# Fitting a nanobody to a helical face of ribosomal protein L18e

The surface this nanobody covers on the archaeal 50S ribosomal protein L18e is mostly helical. A stretch near the N-terminus presents tyrosine, valine and methionine between two arginines, and a stretch near the C-terminus adds a polar edge.

Target: MTSANPLLRYASVMLERAAKEQKAPIWGVASRLLSGPTENRVAINLGRLSRIAAQDGALFVPGKVLGFGSIDKKVVVGAFSFSSSAKSKIESAGGTALTVEQFIKKYPKGSGVKLVK

Starting nanobody: QVQLVETGGGLVQTGGSLRLSCKASGRTIEFMTIGWFRQAPGKERDFVAKIFQLLGTTTYADSVKGRFTISRDNASNMVYLLMNNLKPEDTAVYYCAARLGGLLDDTEEEKYNYWGQGTQVTVSS

Modelled complex:
């Protein structure tokens, strides 16, 4: 079920709330990217994520993180979902894989967060 | 934007049963957690039970586990608290409350933004 996925709609509602409550436009952008058509939804492999990421950085993916490639940087990554291999590889490098709600709790204003588009 | 109306309170004997109802109306109900809190005379308001509307996941206070059941009817936006084997210490005003979200475990009353008027439950000896 593409645009009717209730967990996607839930995540986009939580992002929209965060944008308004924290006056943080990044979460509004993230909500729009996540709630768009399936073909336009972000899906990124670790290899590409690694090239974007800074050591000890924080990134938010409004979509799915897939396990192809590797990452050797310590990063905090938030996303709608992670493949099991992606989560394992992020954690093996000393990083943290967080759900949407967990990531917003850690970075409510999105300061210093790199939004993956 | 969210309104909650409790019904079903009353007087019942020890060992008896009562079912409380909470009708929710407003926007985004499907993404809310709806819960019950209670306040006995002279005491702070305590968490009783909650249900996350999207997933149907439930949490109970230890004092009511096995005796109380929270359930929902998404078609009617009703939430029910079935209270069995009632004891005098269950005597309280019971409040229906709602908050957006439900994936993080929050039973703190400060997280709930919408509250009903309360309904009295009295359990006689």
């Amino acid at each position: 079920m593409t645009s009717a996925n209730p967990l996607l709609r839930y995540a986009s509602v939580m992002l929209e709330r965060a944008a308004k409550e924290q006056k943080a436009p990044i979460w509004g952008v993230a909500s729009r990217l996540l709630s768009g058509p399936t073909e336009n939804r972000v899906a990124i492999n670790l290899g590409r994520l690694s090239r974007i990421a800074a050591q000890d950085g924080a990134l938010f993916v409004p979509g799915k993180v897939l396990g192809f490639g590797s990452i050797d940087k310590k990063v905090v990554v938030g996303a709608f979902s992670f493949s099991s291999s992606a989560k394992s590889k992020i954690e093996s490098a000393g990083g943290t894989a967080l759900t949407v709600e967990q990531f917003i709790k850690k970075y409510p204003k999105g300061s210093g967060v790199k939004l993956v588009k | 934007q969210v309104q909650l109306v409790e019904t079903g309170g009353g007087l019942v004997q020890t060992g008896g049963s009562l079912r409380l109802s909470c009708k929710a109306s407003g926007r985004t109900i499907e993404f809310m957690t709806i819960g019950w809190f209670r306040q006995a005379p002279g005491k702070e308001r305590d968490f009783v039970a909650k249900i996350f509307q999207l997933l149907g996941t439930t949490t109970y206070a230890d004092s009511v586990k096995g005796r109380f059941t929270i359930s929902r009817d998404n078609a009617s936006n009703m939430v029910y608290l079935l209270m069995n084997n009632l004891k005098p210490e269950d005597t309280a005003v019971y409040y229906c409350a709602a908050r957006l979200g439900g994936l993080l475990d929050d039973t703190e009353e400060e997280k709930y933004n919408y509250w009903g008027q309360g309904t009295q439950v009295t359990v006689s000896s």

Numbering runs sequentially along each chain and follows no antibody scheme. All structures and outcomes here are computed predictions, untested by experiment.

At the start, the binder's CDR1 lies over target Arg9, Tyr10 and Val13, CDR2 rests against Tyr10, and CDR3 spans Tyr10, Val13, Met14, Arg17 and Glu101. Each candidate makes replacements in the best nanobody so far, called the template, and is compared with it.

## 1. Tyrosine in place of Phe31

Phe31 in CDR1 lies against target Arg9, Tyr10 and Val13. The tyrosine variant is predicted to engage the target less strongly than the template does. Tyr31 keeps that packing and hydrogen-bonds to Arg9, but binder Glu30 loses its salt bridge to the same arginine, probably an unfavorable exchange.

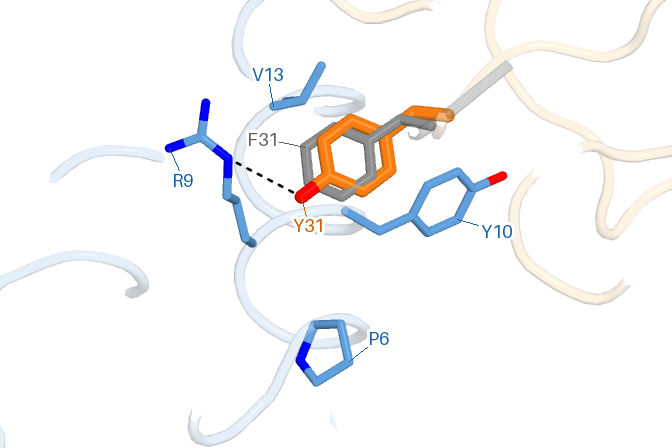
Tyrosine (orange) in place of Phe31 (gray), with target Pro6, Arg9, Tyr10 and Val13 (blue). Each close-up shows one of several predicted models, with close polar atoms joined by dashes; the description keeps to bonds found in a majority of the models.

## 2. Methionine in place of Gly101

Binder Gly101 in CDR3 grazes target Tyr10, Met14 and Glu101. Following its replacement by methionine, the complex shows severely impaired binding in the prediction. The nanobody can no longer be placed reliably, which suggests that the loop cannot accommodate this side chain.

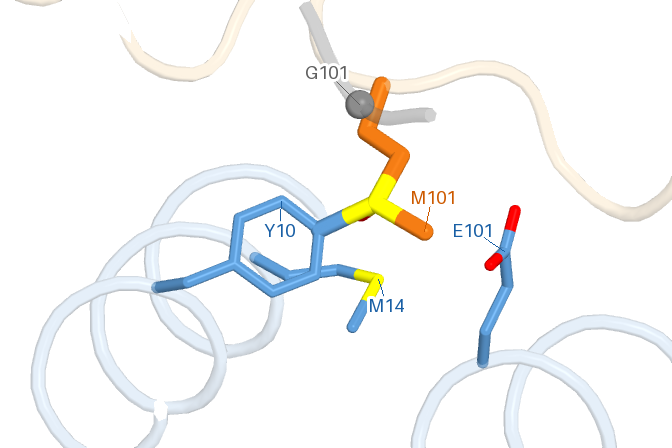
Methionine in place of binder Gly101, with target Tyr10, Met14 and Glu101.

## 3. Isoleucine in place of Thr28, leucine in place of Gln53

Neither Thr28 in CDR1 nor Gln53 in CDR2 touches the target consistently. This candidate, set against the template, is a stronger predicted binder, and both replacements are carried forward. Ile28 brushes target Val13 and Arg17, while Leu53 makes no lasting contact. A little extra nonpolar cover may help, but neither replacement can be credited alone.

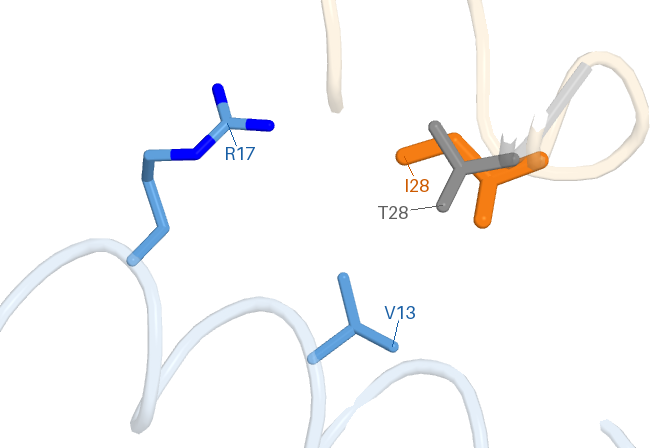
Isoleucine in place of Thr28, with target Val13 and Arg17.

## 4. Histidine in place of Phe52

Phe52 in CDR2 rests against target Tyr10. The histidine variant is expected to engage the target far less strongly than the template does. No dependable binding mode emerges; the smaller, more polar ring is presumably a poor substitute beside the tyrosine.

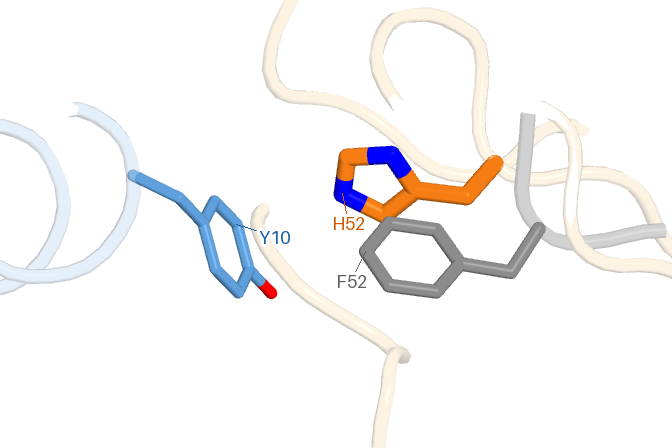
Histidine in place of Phe52, with target Tyr10.

## 5. Proline in place of Gly102

Gly102 in CDR3 hydrogen-bonds through its backbone to target Tyr10. With proline there, modelled binding is greatly impaired, and the arrangement of the complex is uncertain. Proline lacks an amide hydrogen and restricts the backbone, and either property could disrupt this part of the loop.

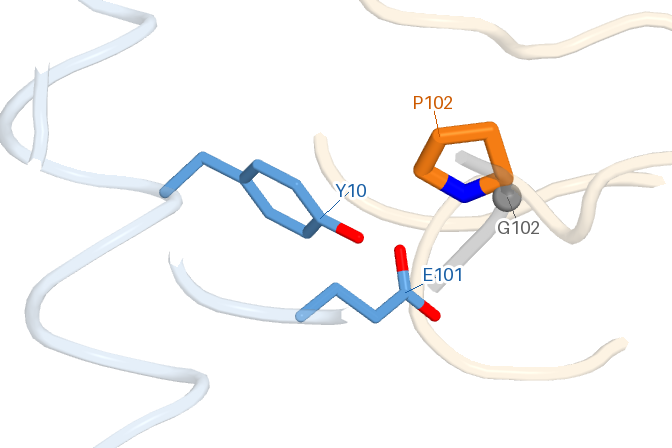
Proline in place of Gly102, with target Tyr10 and Glu101.

## 6. Serine in place of Gly101

This candidate returns to the CDR3 glycine that skims target Tyr10, Met14 and Glu101. Against the template, the serine variant is a far weaker predicted binder, with no trustworthy placement. Since small, polar serine fares like bulky methionine, the position probably needs glycine's lack of a side chain or its backbone freedom.

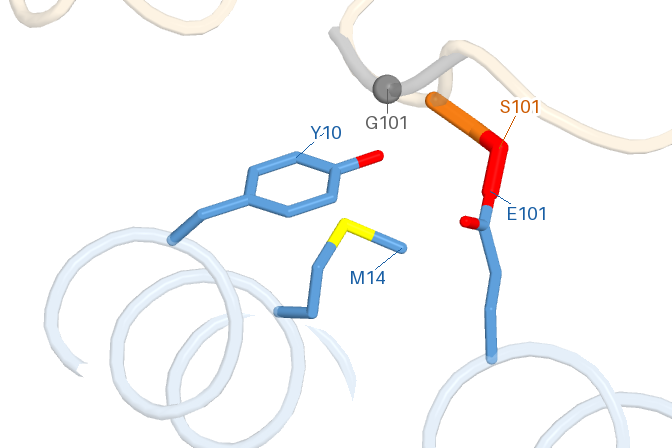
Serine in place of binder Gly101, with target Tyr10, Met14 and Glu101.

## 7. Aspartate in place of Leu103, proline in place of Asp105

In CDR3, Leu103 leans on target Tyr10 and makes a backbone hydrogen bond to target Glu101, while Asp105 has no regular partner on the target. The variant is predicted to engage less strongly than the template does.

Asp103 keeps the backbone bond and adds a hydrogen bond to target Thr99, but leaves Tyr10 and lies against the similarly charged Glu101. Pro105 gains no stable contact. Lost packing, repulsion or a proline-constrained loop could each be responsible.

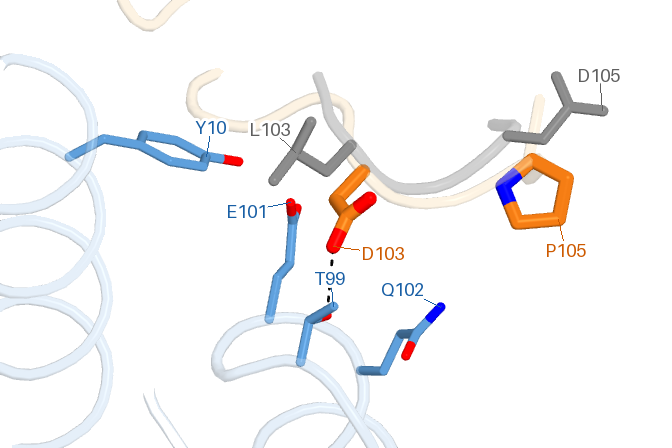
Aspartate in place of Leu103 and proline in place of Asp105, with target Tyr10, Thr99, Glu101 and Gln102.

## 8. Arginine in place of Leu103

The template still has Leu103, contacting target Tyr10 and Glu101. Following its replacement by arginine, computed binding is sharply impaired. A positive charge might seem suited to the glutamate, yet no convincing complex forms, perhaps because the long side chain does not fit.

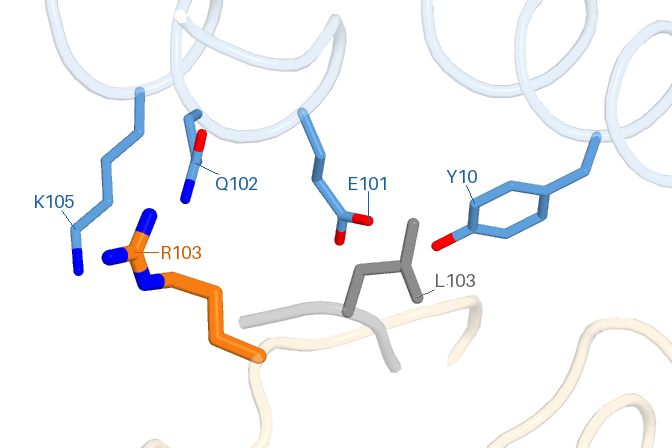
Arginine in place of Leu103, laid onto the template's pose, with target Tyr10, Glu101, Gln102 and Lys105.

## 9. Asparagine in place of Leu103, glutamine in place of Leu104

While Leu103 meets target Tyr10 and Glu101, its neighbor Leu104 covers target Glu101, Gln102 and Lys105. The double amide variant is a weaker predicted binder than the template.

Asn103 only just reaches Glu101 and Gln104 holds no steady contact, although binder Leu100 gains a backbone hydrogen bond to target Arg17. Even polar target residues have nonpolar stems, which the leucines probably cover better.

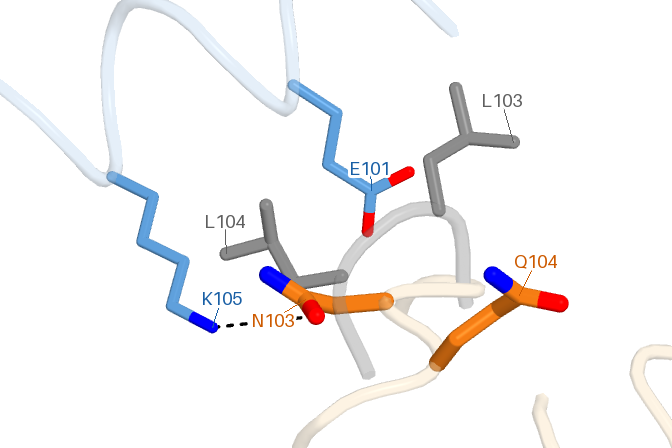
Asparagine in place of Leu103 and glutamine in place of Leu104, with the template laid onto the new pose beside target Glu101 and Lys105.

## 10. Lysine in place of Ile28, methionine in place of Phe31

In CDR1, Ile28 lightly touches target Val13 and Arg17, and Phe31 covers Arg9, Tyr10 and Val13. This variant is modelled as engaging the target less strongly than the template does. Lys28 settles against Val13 and Met31 keeps the phenylalanine's partners, so the contacts do not explain the loss.

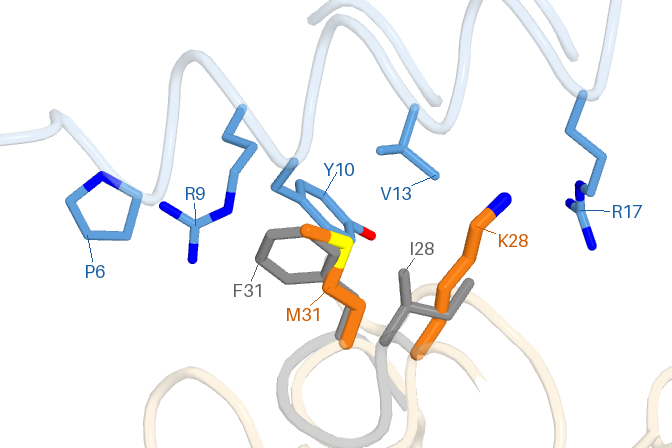
Lysine in place of Ile28 and methionine in place of Phe31, with target Pro6, Arg9, Tyr10, Val13 and Arg17.

## 11. Aspartate in place of Leu103, proline in place of Glu109

Leu103 contacts target Tyr10 and Glu101, whereas Glu109, further along CDR3, has no persistent target contact. Following these replacements, the complex shows improved predicted binding, and both enter the template.

Asp103 lies against target Thr99 and Glu101, hydrogen-bonding to the first and keeping its backbone bond to the second despite the like charge. Pro109 stays out of steady contact. Elsewhere, target Glu101 gains a salt bridge from binder Arg99 and a backbone hydrogen bond from Gly102, and binder Leu54 reaches target Leu7.

Candidate 7 puts the same aspartate into the same template, so the difference lies in the accompanying replacement. Pro109 may help arrange the loop around Glu101, though neither change is tested alone.

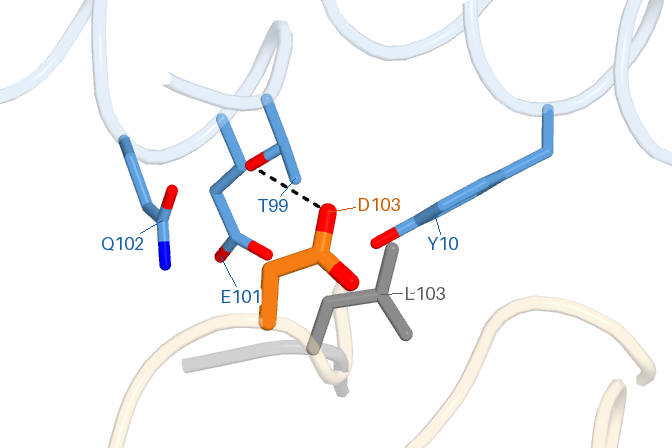
Aspartate in place of Leu103, with target Tyr10, Thr99, Glu101 and Gln102.

## 12. Arginine in place of both Gly101 and Leu104

Binder Gly101 sits just within reach of target Tyr10, Met14 and Glu101, and Leu104 lies over target Glu101, Gln102 and Lys105. Set against the template, this variant is a much weaker predicted binder and has no well-defined position. Losing the glycine could suffice, given candidates 2 and 6, so the effect of Arg104 is unknown.

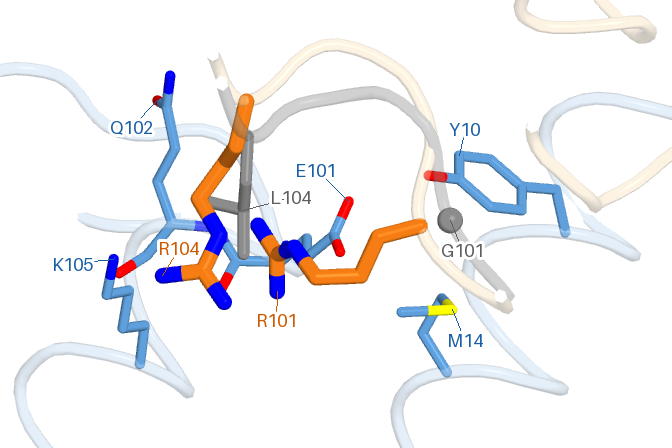
Arginine in place of Gly101 and Leu104, laid onto the template's pose, with target Tyr10, Met14, Glu101, Gln102 and Lys105.

## 13. Phenylalanine in place of Met32

Met32 in CDR1 makes no sustained contact with the target. The phenylalanine variant is predicted to engage more strongly than the template does, and takes its place.

Phe32 makes no sustained contact either, and binder Leu54 and Leu100 lose their packing against target Leu7 and Val13, respectively. The contacts do not account for the gain; the ring may brace the loops from within.

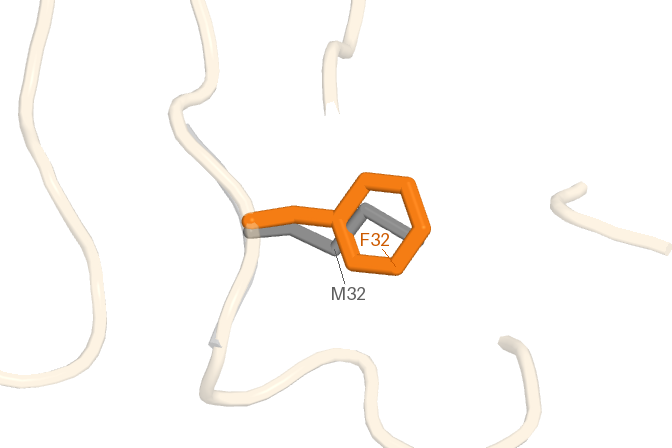
Phenylalanine in place of Met32, with no target residue close enough to draw.

## 14. Isoleucine in place of Leu54, tyrosine in place of Asp103

Leu54 in CDR2 presses on target Tyr10, and Asp103 bonds to target Thr99 and Glu101. Following both replacements, modelled binding is heavily impaired, with no reliable structure to inspect. Branching nearer the backbone at 54, or a bulky ring at 103, might spoil the fit.

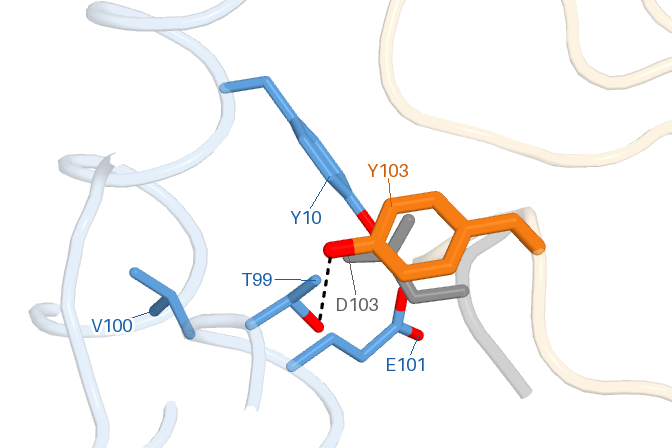
Tyrosine in place of Asp103, with target Tyr10, Thr99, Val100 and Glu101.

## 15. Valine in place of Ile34

Ile34, at the end of CDR1, has no consistent target contact. The valine variant is a far weaker predicted binder than the template, and its placement is unresolved. Contacts offer no explanation, but removing even one methylene could loosen the packing beneath the loops.

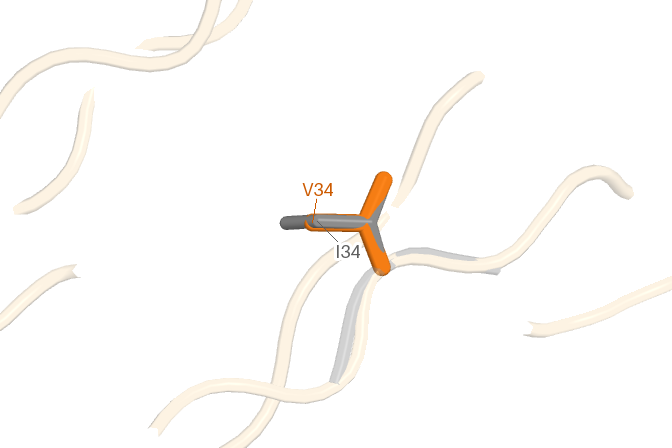
Valine in place of Ile34, laid onto the template's pose, with no target residue near enough to draw.

## What this target wants from a binder

The best design is candidate 13, which carries Ile28, Phe32, Leu53, Asp103 and Pro109. It has a confidently modelled interface and is predicted to bind far better than the starting nanobody.

Final nanobody: QVQLVETGGGLVQTGGSLRLSCKASGRIIEFFTIGWFRQAPGKERDFVAKIFLLLGTTTYADSVKGRFTISRDNASNMVYLLMNNLKPEDTAVYYCAARLGGDLDDTEPEKYNYWGQGTQVTVSS

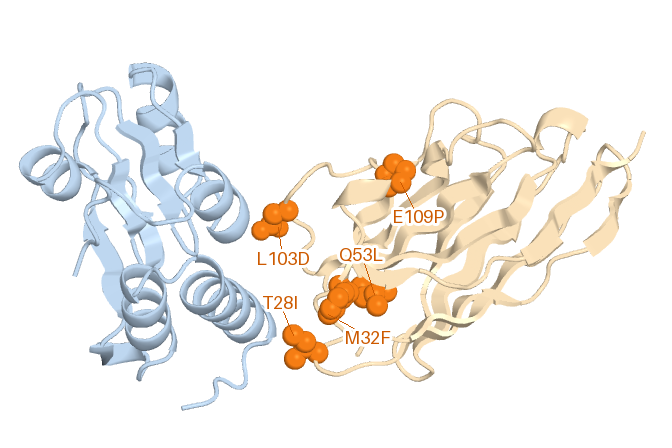
The final complex, with the target pale blue, the binder pale orange and side chains that differ from the start as orange spheres.

The predictions favor nonpolar cover around target Tyr10, supplied by binder Phe31, Phe52 and Leu54. On the flanks, binder Glu30 pairs with target Arg9, and Leu100 lies against target Met14 and Arg17.

In CDR3 they favor glycines at 101 and 102, with Arg99 and the backbones of Gly102 and Asp103 holding target Glu101, and Leu104 covering the polar edge. Aspartate at 103 is favored only in combination with Pro109. Residues outside the interface count too, with phenylalanine preferred at 32 and isoleucine at 34.

In the binder, the predictions argue against more polar rings at 31 or 52, a side chain at 101, proline at 102, arginine at 103, paired amides at 103 and 104, and shortening Ile34.